# Reading the interface between a nanobody and SigZ

The starting design was a 119-residue nanobody that sat against a helical stretch of the RNA polymerase sigma factor SigZ from Cesiribacter andamanensis. Every structure and change in binding described here was computed, and none was measured.

Target sequence: MPPEQRLAVCLAEMLQLLPEGDRLPLQWADLEGLPQEEVARRLNMSLSGAKSRIQRARIKLRQQLEECCTVALDSGGKITDYYPKKGC

Starting nanobody: QVQLQESGGGLVQAGGSLRLSCAASGITSRLNTMAWYRQTPGKQRERIAIISSFGKTNYVDSVKGRFTISRDDAKNTMYLQMNSLIPEDTAVYYCNLLDYSRPGGPEFWGRGTQVTVSS

Structure prediction before any mutation:
């Protein structure tokens, strides 16, 4: 499997591991590209509430990726490679 | 065609334990996520535990510390060990598999197994 496809599979699995209250807002906003107003409508909450929910979900996803994925950086901080951790 | 078959349900007294099994057949890729859902009458199906293709797990709060999801890829079987059962755990339990070998990969469901926890 190509490395880019393996990274995409890892991301999809990490997203699925999130609780539904975090997963659905993130999936709608970032993967499906729905406007945040539509996400707010689906969640039956204010626009500012939906924006906050999406932001917290992004933080949780990033934390989970950091626990399961090792990235290689060059001297300038640019990502040069990606290594999925065994067992994650 | 992937098929999922649950087993291990039944009647158990509160405080007791059950171990559910989900046997999968027709799997062509190990790039999948498996999960347990449960449903009580009048409510929507709830995902209670999930396990990734790499073995990482997550649980809803109501079952954390009491339920353990696991998988044996050599046997293509997923398990749910349910300890310290309470009457609120009474439900039909469904096995779920989501295939990630391709984007938008298919999702599969078992027929369900009844778990009844008596007080």
């Amino acid at each position: 499997m190509p490395p880019e496809q393996r990274l995409a599979v890892c991301l999809a699995e990490m997203l699925q591991l999130l609780p539904e209250g975090d997963r659905l807002p993130l999936q709608w906003a970032d993967l499906e590209g729905l406007p945040q107003e539509e996400v707010a409508r689906r969640l039956n909450m204010s626009l500012s509430g939906a924006k906050s929910r999406i932001q917290r979900a992004r933080i949780k996803l990033r934390q989970q990726l950091e626990e399961c994925c090792t990235v290689a950086l060059d001297s300038g901080g640019k990502i040069t490679d990606y290594y999925p951790k065994k067992g994650c | 065609q992937v098929q999922l078959q649950e087993s291990g349900g039944g009647l158990v007294q509160a405080g007791g334990s059950l171990r559910l099994s989900c046997a999968a057949s027709g799997i062509t890729s190990r790039l999948n996520t498996m999960a347990w859902y449960r449903q009580t009458p009048g409510k929507q199906r709830e995902r209670i535990a999930i396990i990734s293709s790499f073995g990482k797990t997550n649980y809803v709060d109501s079952v954390k510390g009491r339920f353990t999801i696991s998988r044996d890829d050599a046997k293509n079987t997923m398990y749910l060990q349910m300890n310290s059962l309470i009457p609120e755990d009474t439900a039909v339990y469904y096995c779920n598999l989501l295939d990630y070998s391709r984007p938008g990969g298919p999702e599969f469901w078992g027929r369900g197994t009844q778990v009844t926890v008596s007080s």

Numbering runs sequentially along each chain, not by an antibody scheme. In the binder's CDR2 loop, I50, S52, K56 and N58 gathered around target L17, while S53 hydrogen-bonded to target E13. From CDR3, L98 and Y100 together covered target A12, E13 and Q16. L31 in CDR1 touched target M1, and framework residue R47 hydrogen-bonded to the target backbone at Q16 and L18.

## The helix face from target A12 to L17

Round 1 made the replacement G105Y in CDR3, where the glycine had no lasting contact with the target. It was predicted to strengthen binding and became the baseline, the best design so far and the parent of the next round. The tyrosine rested on target A12, probably covering a small nonpolar surface that glycine could not reach.

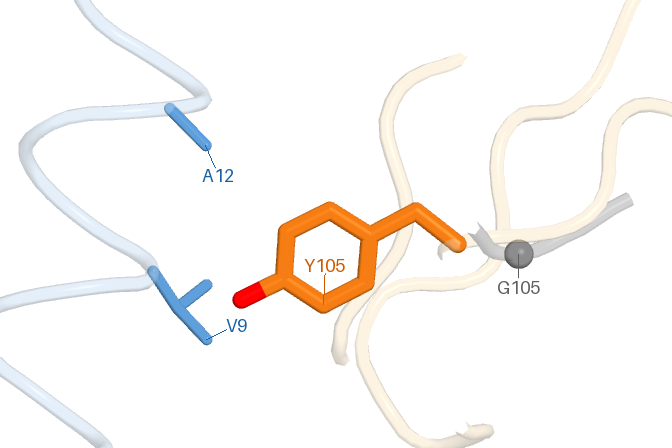
G105Y beside target V9 and A12, with the old side chain in gray, the new one in orange and target residues in blue. In every panel, a dashed line is a polar contact in that particular model; only those that persist from model to model count as bonds in the text.

Round 2 combined S53Y and L98F. The serine had hydrogen-bonded to target E13 through both backbone and side chain, and the leucine had touched target Q16. The pair scored far below the baseline. The nanobody could not be placed reliably, leaving no new contacts to read, though losing the serine's small, well-placed donor was a plausible cause.

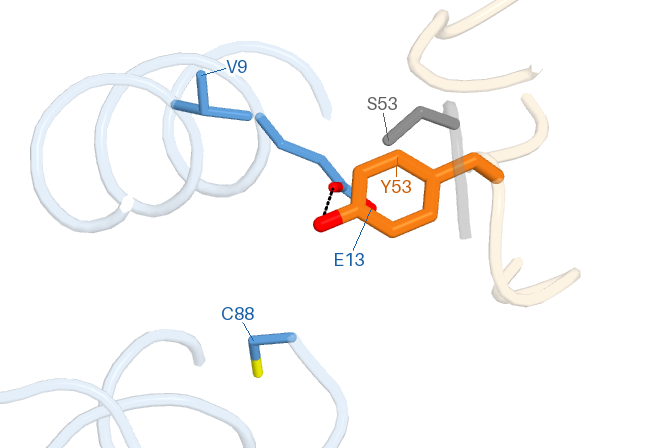
S53Y with target V9, E13 and C88.

In round 3, T33Y and S53R replaced residues hydrogen-bonded to target E13, and I50T replaced one lying against target Q16 and L17. The modelled interaction got much weaker. No dependable arrangement emerged, and the loss could not be assigned to any one replacement.

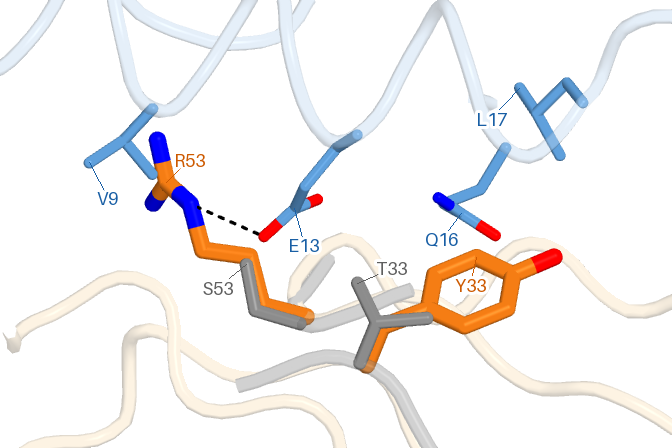
S53R and T33Y near target V9, E13, Q16 and L17.

Round 4 tried S52I and Y105M, at positions touching target L17 and A12, respectively. Predicted binding was essentially unchanged, so neither was kept. The isoleucine reached target E13 as well as L17, and the methionine shifted to target A8 and V9. Binder R47 gained a hydrogen bond to target Q16 while binder F54 left E13, so gains and losses may have cancelled.

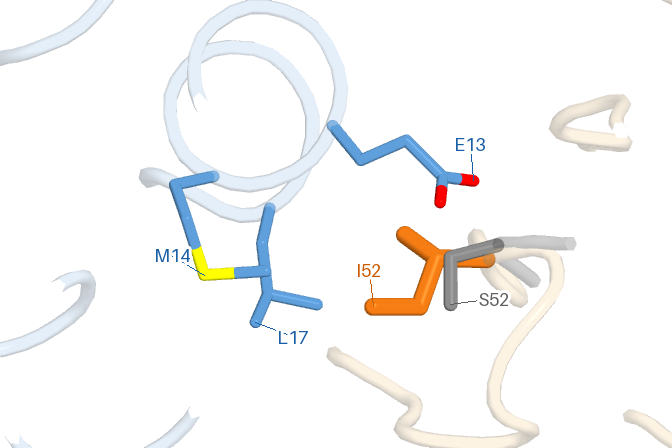
S52I among target E13, M14 and L17.

Round 5 paired I50N with S52F. Both old residues had met target L17, and the isoleucine also met Q16. Together they were predicted to diminish binding sharply, and the complex had no trustworthy geometry. A polar amide may have suited the target leucine poorly, or the phenyl ring may have lacked room.

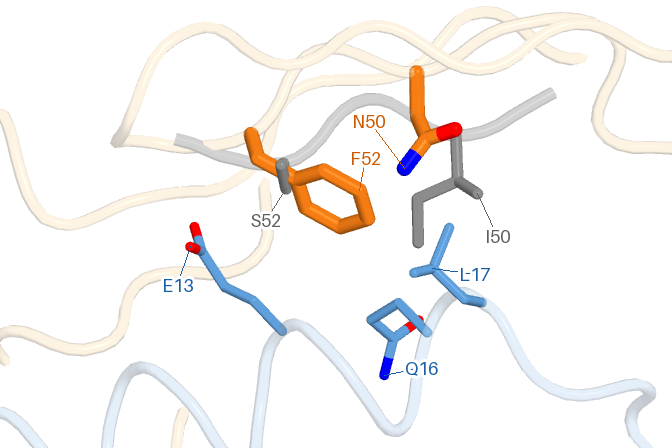
S52F and I50N with target E13, Q16 and L17.

Round 6 made S53Y alone, replacing the serine that hydrogen-bonded to target E13. It scored far below the baseline, again without a reliable placement. This replacement was therefore enough to account for round 2, leaving L98F unjudged. Tyrosine also has a hydroxyl, but probably holds it too far out, on too bulky a ring, to stand in for serine.

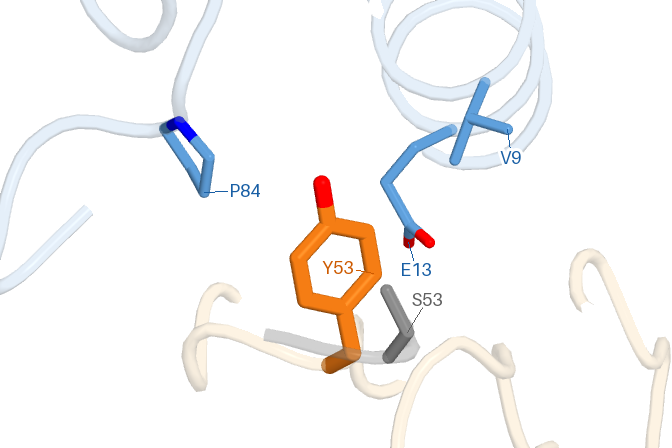
S53Y beside target V9, E13 and P84.

Round 7, Y100F, removed the hydroxyl from a ring spanning target V9, A12 and E13. The modelled interaction stayed about as strong, and the baseline kept its tyrosine. Phenylalanine covered the same residues, suggesting that the ring mattered more than the hydroxyl. Binder T33 still touched target E13 but no longer hydrogen-bonded to it.

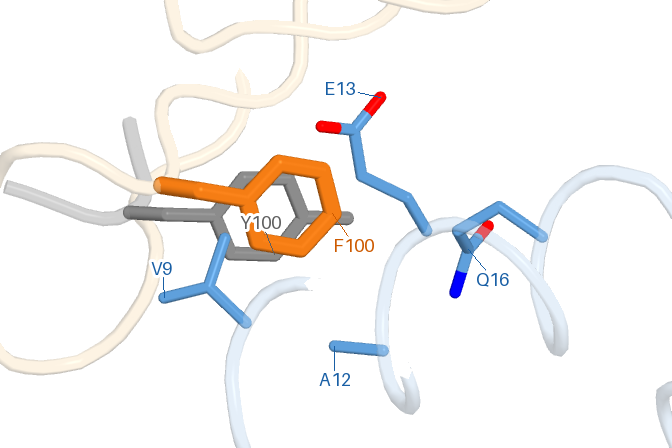
Y100F against target V9, A12, E13 and Q16.

Round 8 brought together L31M, N32H and S52F. The leucine had contacted target M1 and V9, the asparagine had grazed E13, and the serine had adjoined L17. Predicted binding weakened greatly, with no credible docking. S52F was shared with round 5, which cast suspicion on its bulk, although it was never tested alone.

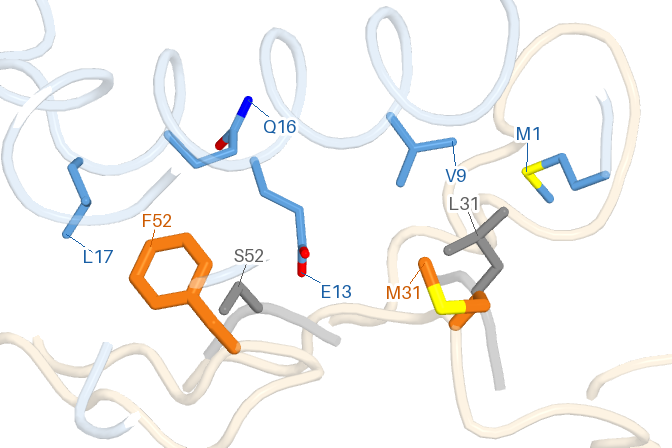
S52F and L31M with target M1, V9, E13, Q16 and L17.

## Around target Q16 and the C-terminal loop

Round 9 introduced F54L, where the phenylalanine lay on target E13 and M14, and Y105W, where the tyrosine lay on target A12. The design scored about level with the baseline and was set aside. The leucine touched target C88 instead, and the tryptophan spread over A8, V9 and A12. Either both positions were tolerant or the effects offset each other.

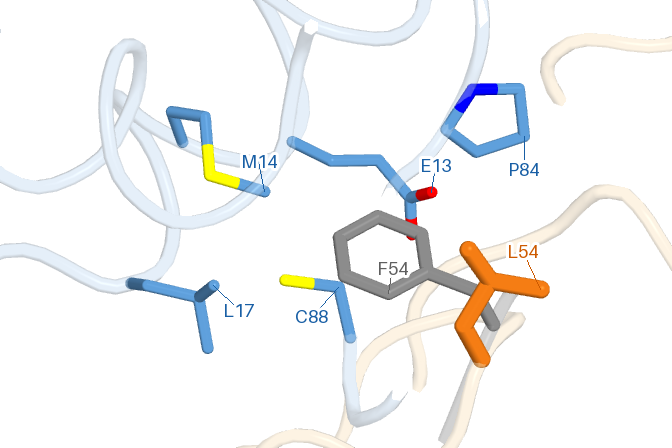
F54L among target E13, M14, L17, P84 and C88.

Round 10 made K56L, Y100L and Y105K. The lysine had leaned on target L17, Y100 on target V9, A12 and E13, and Y105 on A12. The set was predicted to weaken binding. Binder L56 added contacts with target M14 and C88, but L100 kept only E13, K105 merely brushed A12, and binder T33 lost its hydrogen bond to E13. Uncovering the nonpolar patch at V9 and A12 was a likely cost.

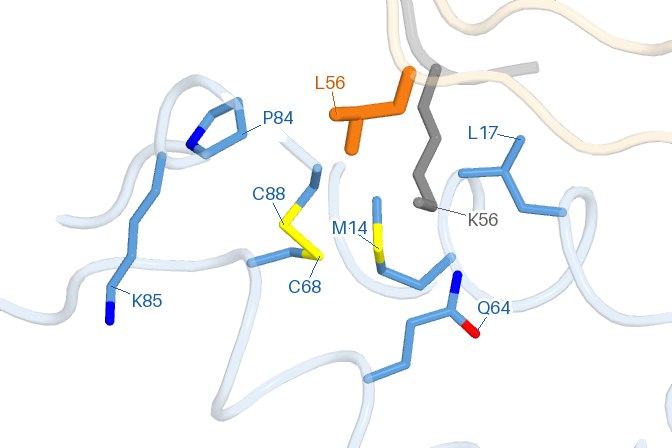
K56L with target M14, L17, Q64, C68, P84, K85 and C88.

Round 11 tested I50P and L98V, where both old side chains touched target Q16 and the isoleucine also touched L17. The modelled interaction got stronger, and both joined Y105 in the baseline. Proline kept the isoleucine's partners, whereas valine hardly reached Q16. Binder T33 now touched Q16, and binder R47 gained a hydrogen bond to it and a contact with target R23. Smaller side chains may have let their neighbours settle closer, but neither replacement was isolated.

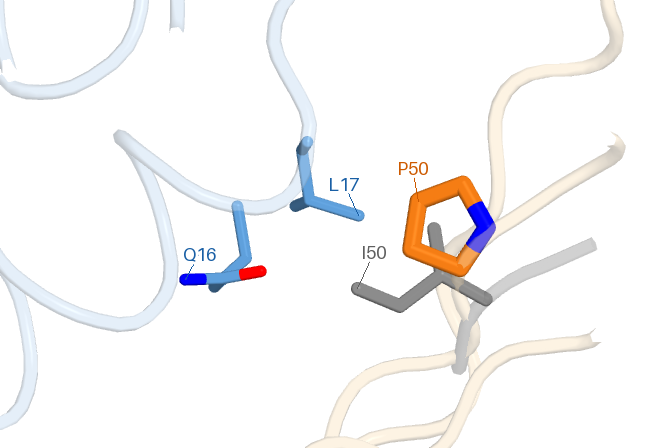
I50P next to target Q16 and L17.

Round 12 placed arginines in CDR1 through L31R and T33R. The leucine had rested on target V9, while the threonine had hydrogen-bonded to target E13 and touched Q16. This design scored below the baseline. Binder R31 only skimmed V9, R33 bonded to Q16 instead of E13, and P50 came away from Q16 and L17. The long side chains may have pried the centre of the interface apart.

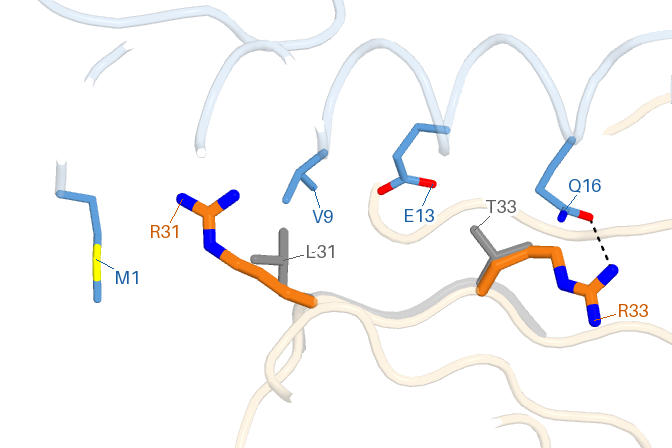
T33R and L31R near target M1, V9, E13 and Q16.

Round 13, F54G, deleted a ring that contacted target E13, M14 and C88. Predicted binding hardly moved, and the baseline stood. The glycine formed a main-chain hydrogen bond with the backbone of target G87, while binder R47 lost its bond to target L18. The ring appeared dispensable, perhaps because the new bond compensated.

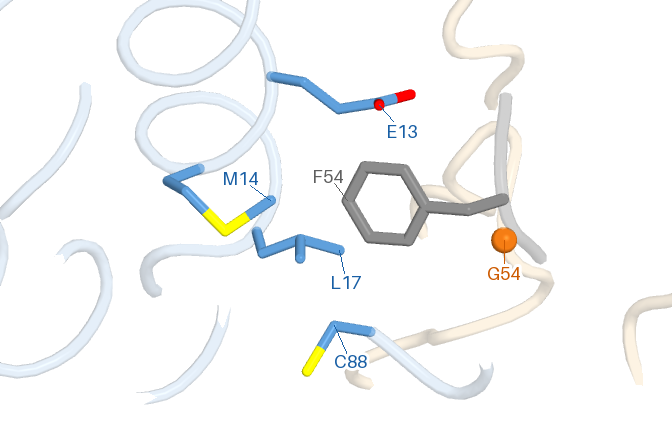
F54G with target E13, M14, L17 and C88.

## Target E13 and its nonpolar neighbours

Round 14 combined R30N, S53R and V98Y. The old arginine had no persistent partner, the serine hydrogen-bonded to target E13, and the valine grazed target Q16. The combination was predicted to boost binding, and all three were carried forward. Binder R53 formed a salt bridge with E13, Y98 lay against Q16, and N30 remained unengaged. Framework Y37 gained a hydrogen bond to target R23, although binder T33 and R47 gave up bonds to E13 and Q16, respectively. Charge pairing and fuller coverage of Q16 probably outweighed those losses. S53R had also appeared in round 3, so its companions evidently mattered.

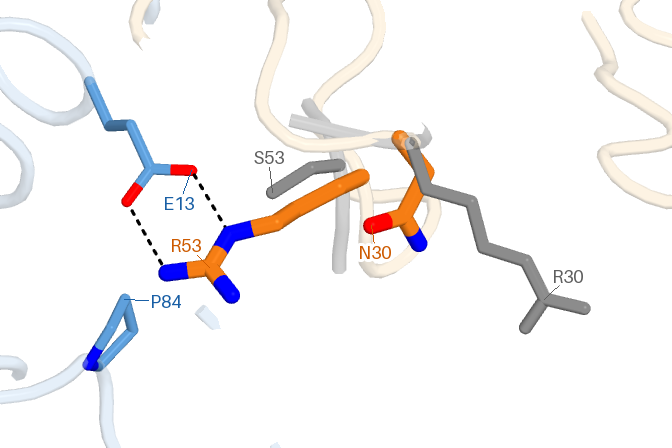
S53R and R30N with target E13 and P84.

Round 15 tried R53F, N58S and Y105R, changing the salt-bridge partner of target E13, an asparagine bonded to the backbone of target L17, and a ring over target V9 and A12. The modelled interaction became far weaker, and the nanobody's position was uncertain. Each replacement threatened an existing contact, so any could have contributed.

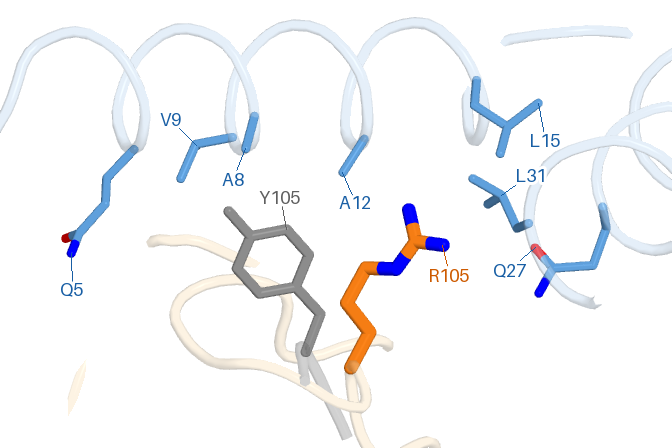
Y105R with the target's Q5, A8, V9, A12, L15, Q27 and L31.

Round 16 made L31F, R53F and Y105L. The leucine had met target V9, the arginine had paired with E13, and the tyrosine had covered V9 and A12. The result scored far below the baseline and gave no convincing complex. R53F was not isolated, but its recurrence, alongside the S53Y result, suggested that an aromatic ring fitted poorly beside the target glutamate.

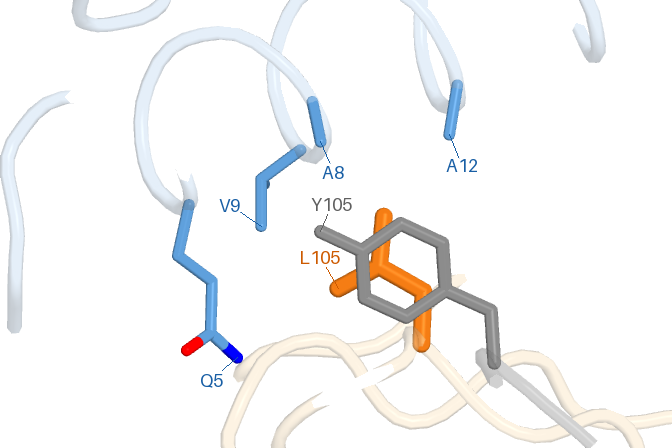
Y105L beside target Q5, A8, V9 and A12.

Round 17 made only R53N, at the salt bridge to target E13. It was predicted to diminish binding. The shorter, uncharged asparagine scarcely reached the glutamate. This position seemed to need a real bond to E13, such as serine and arginine had each provided, and polarity alone was not enough.

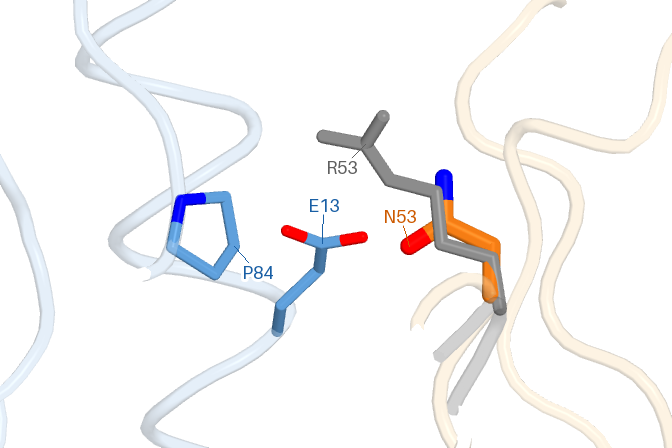
R53N near target E13 and P84.

Round 18 joined K56R with Y100A. The lysine had touched target L17 and C88 and hydrogen-bonded to the backbone of G87, while the tyrosine had spanned target V9, A12 and E13. The modelled interaction weakened. Binder R56 kept L17 and C88 but lacked the hydrogen bond, and A100 made only glancing contact with V9 and A12. As in round 10, losing the ring at 100 was a likely but unproven cause.

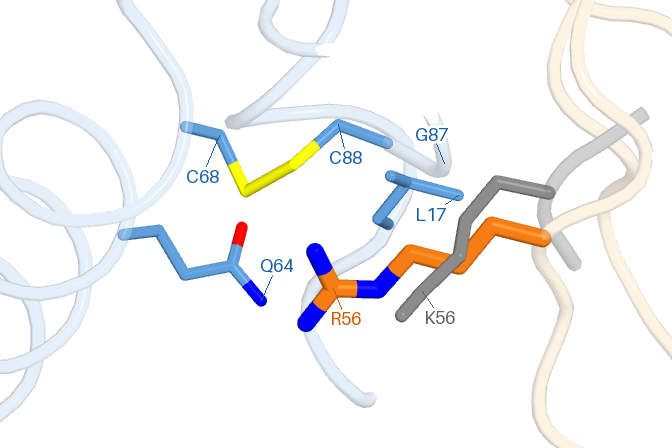
K56R among target L17, Q64, C68, G87 and C88.

Round 19 introduced P50F where the proline sat against target L17. It was predicted to weaken binding severely, and no reliable bound structure emerged. A site that had accommodated isoleucine and proline probably had no space for a phenyl ring.

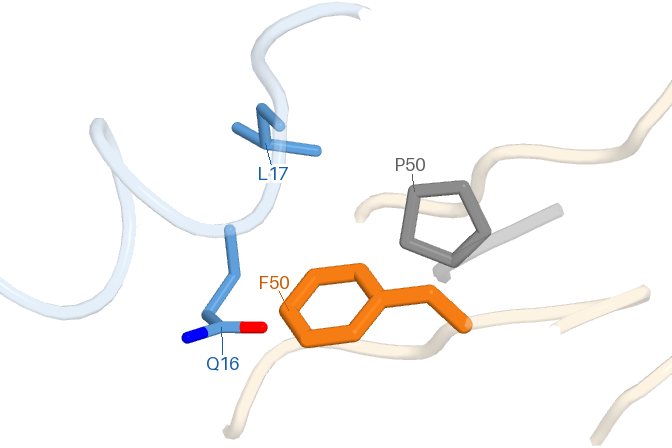
P50F beside target Q16 and L17.

## The interface as a whole

The best design was the baseline from round 14, carrying R30N, I50P, S53R, L98Y and G105Y relative to the start. It scored far above the starting nanobody, though confidence in its predicted interface was moderate.

Final nanobody: QVQLQESGGGLVQAGGSLRLSCAASGITSNLNTMAWYRQTPGKQRERIAPISRFGKTNYVDSVKGRFTISRDDAKNTMYLQMNSLIPEDTAVYYCNLYDYSRPGYPEFWGRGTQVTVSS

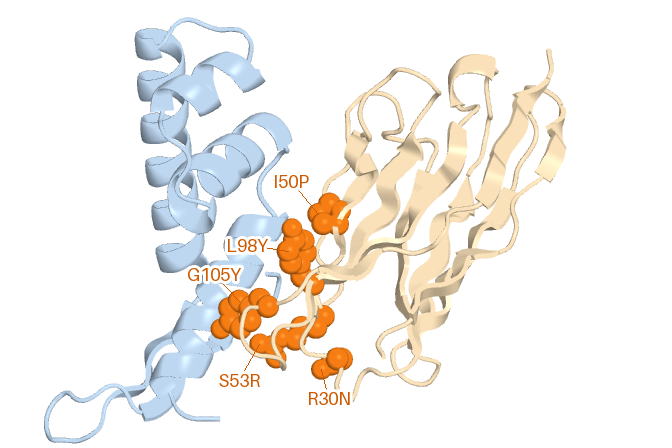
The final complex, with the target in pale blue, the binder in pale orange and side chains that differ from the start as orange spheres.

The predictions favored a binder that covered the target helix from V9 to L17 and gave E13 a bonding partner. That meant arginine at binder position 53, with serine a workable alternative, and aromatic rings at 100 and 105 over target V9 and A12, although methionine at 105 was tolerated in one combination. Beside target L17, they favored a compact nonpolar residue at binder 50 and serine or isoleucine at 52. Binder Y98 covered target Q16, while binder Y37, K56 and N58 supplied hydrogen bonds and R47 held the target backbone and formed a salt bridge with E20. Binder position 54 seemed permissive, and 30 made no lasting contact.

The clearest things to avoid were aromatic rings at binder positions 50 and 53, each supported by a single replacement. On the less direct evidence of combinations, the predictions also disfavored polar residues at 50, phenylalanine at 52, large side chains at 33, positive charge at 105 and loss of the ring at 100.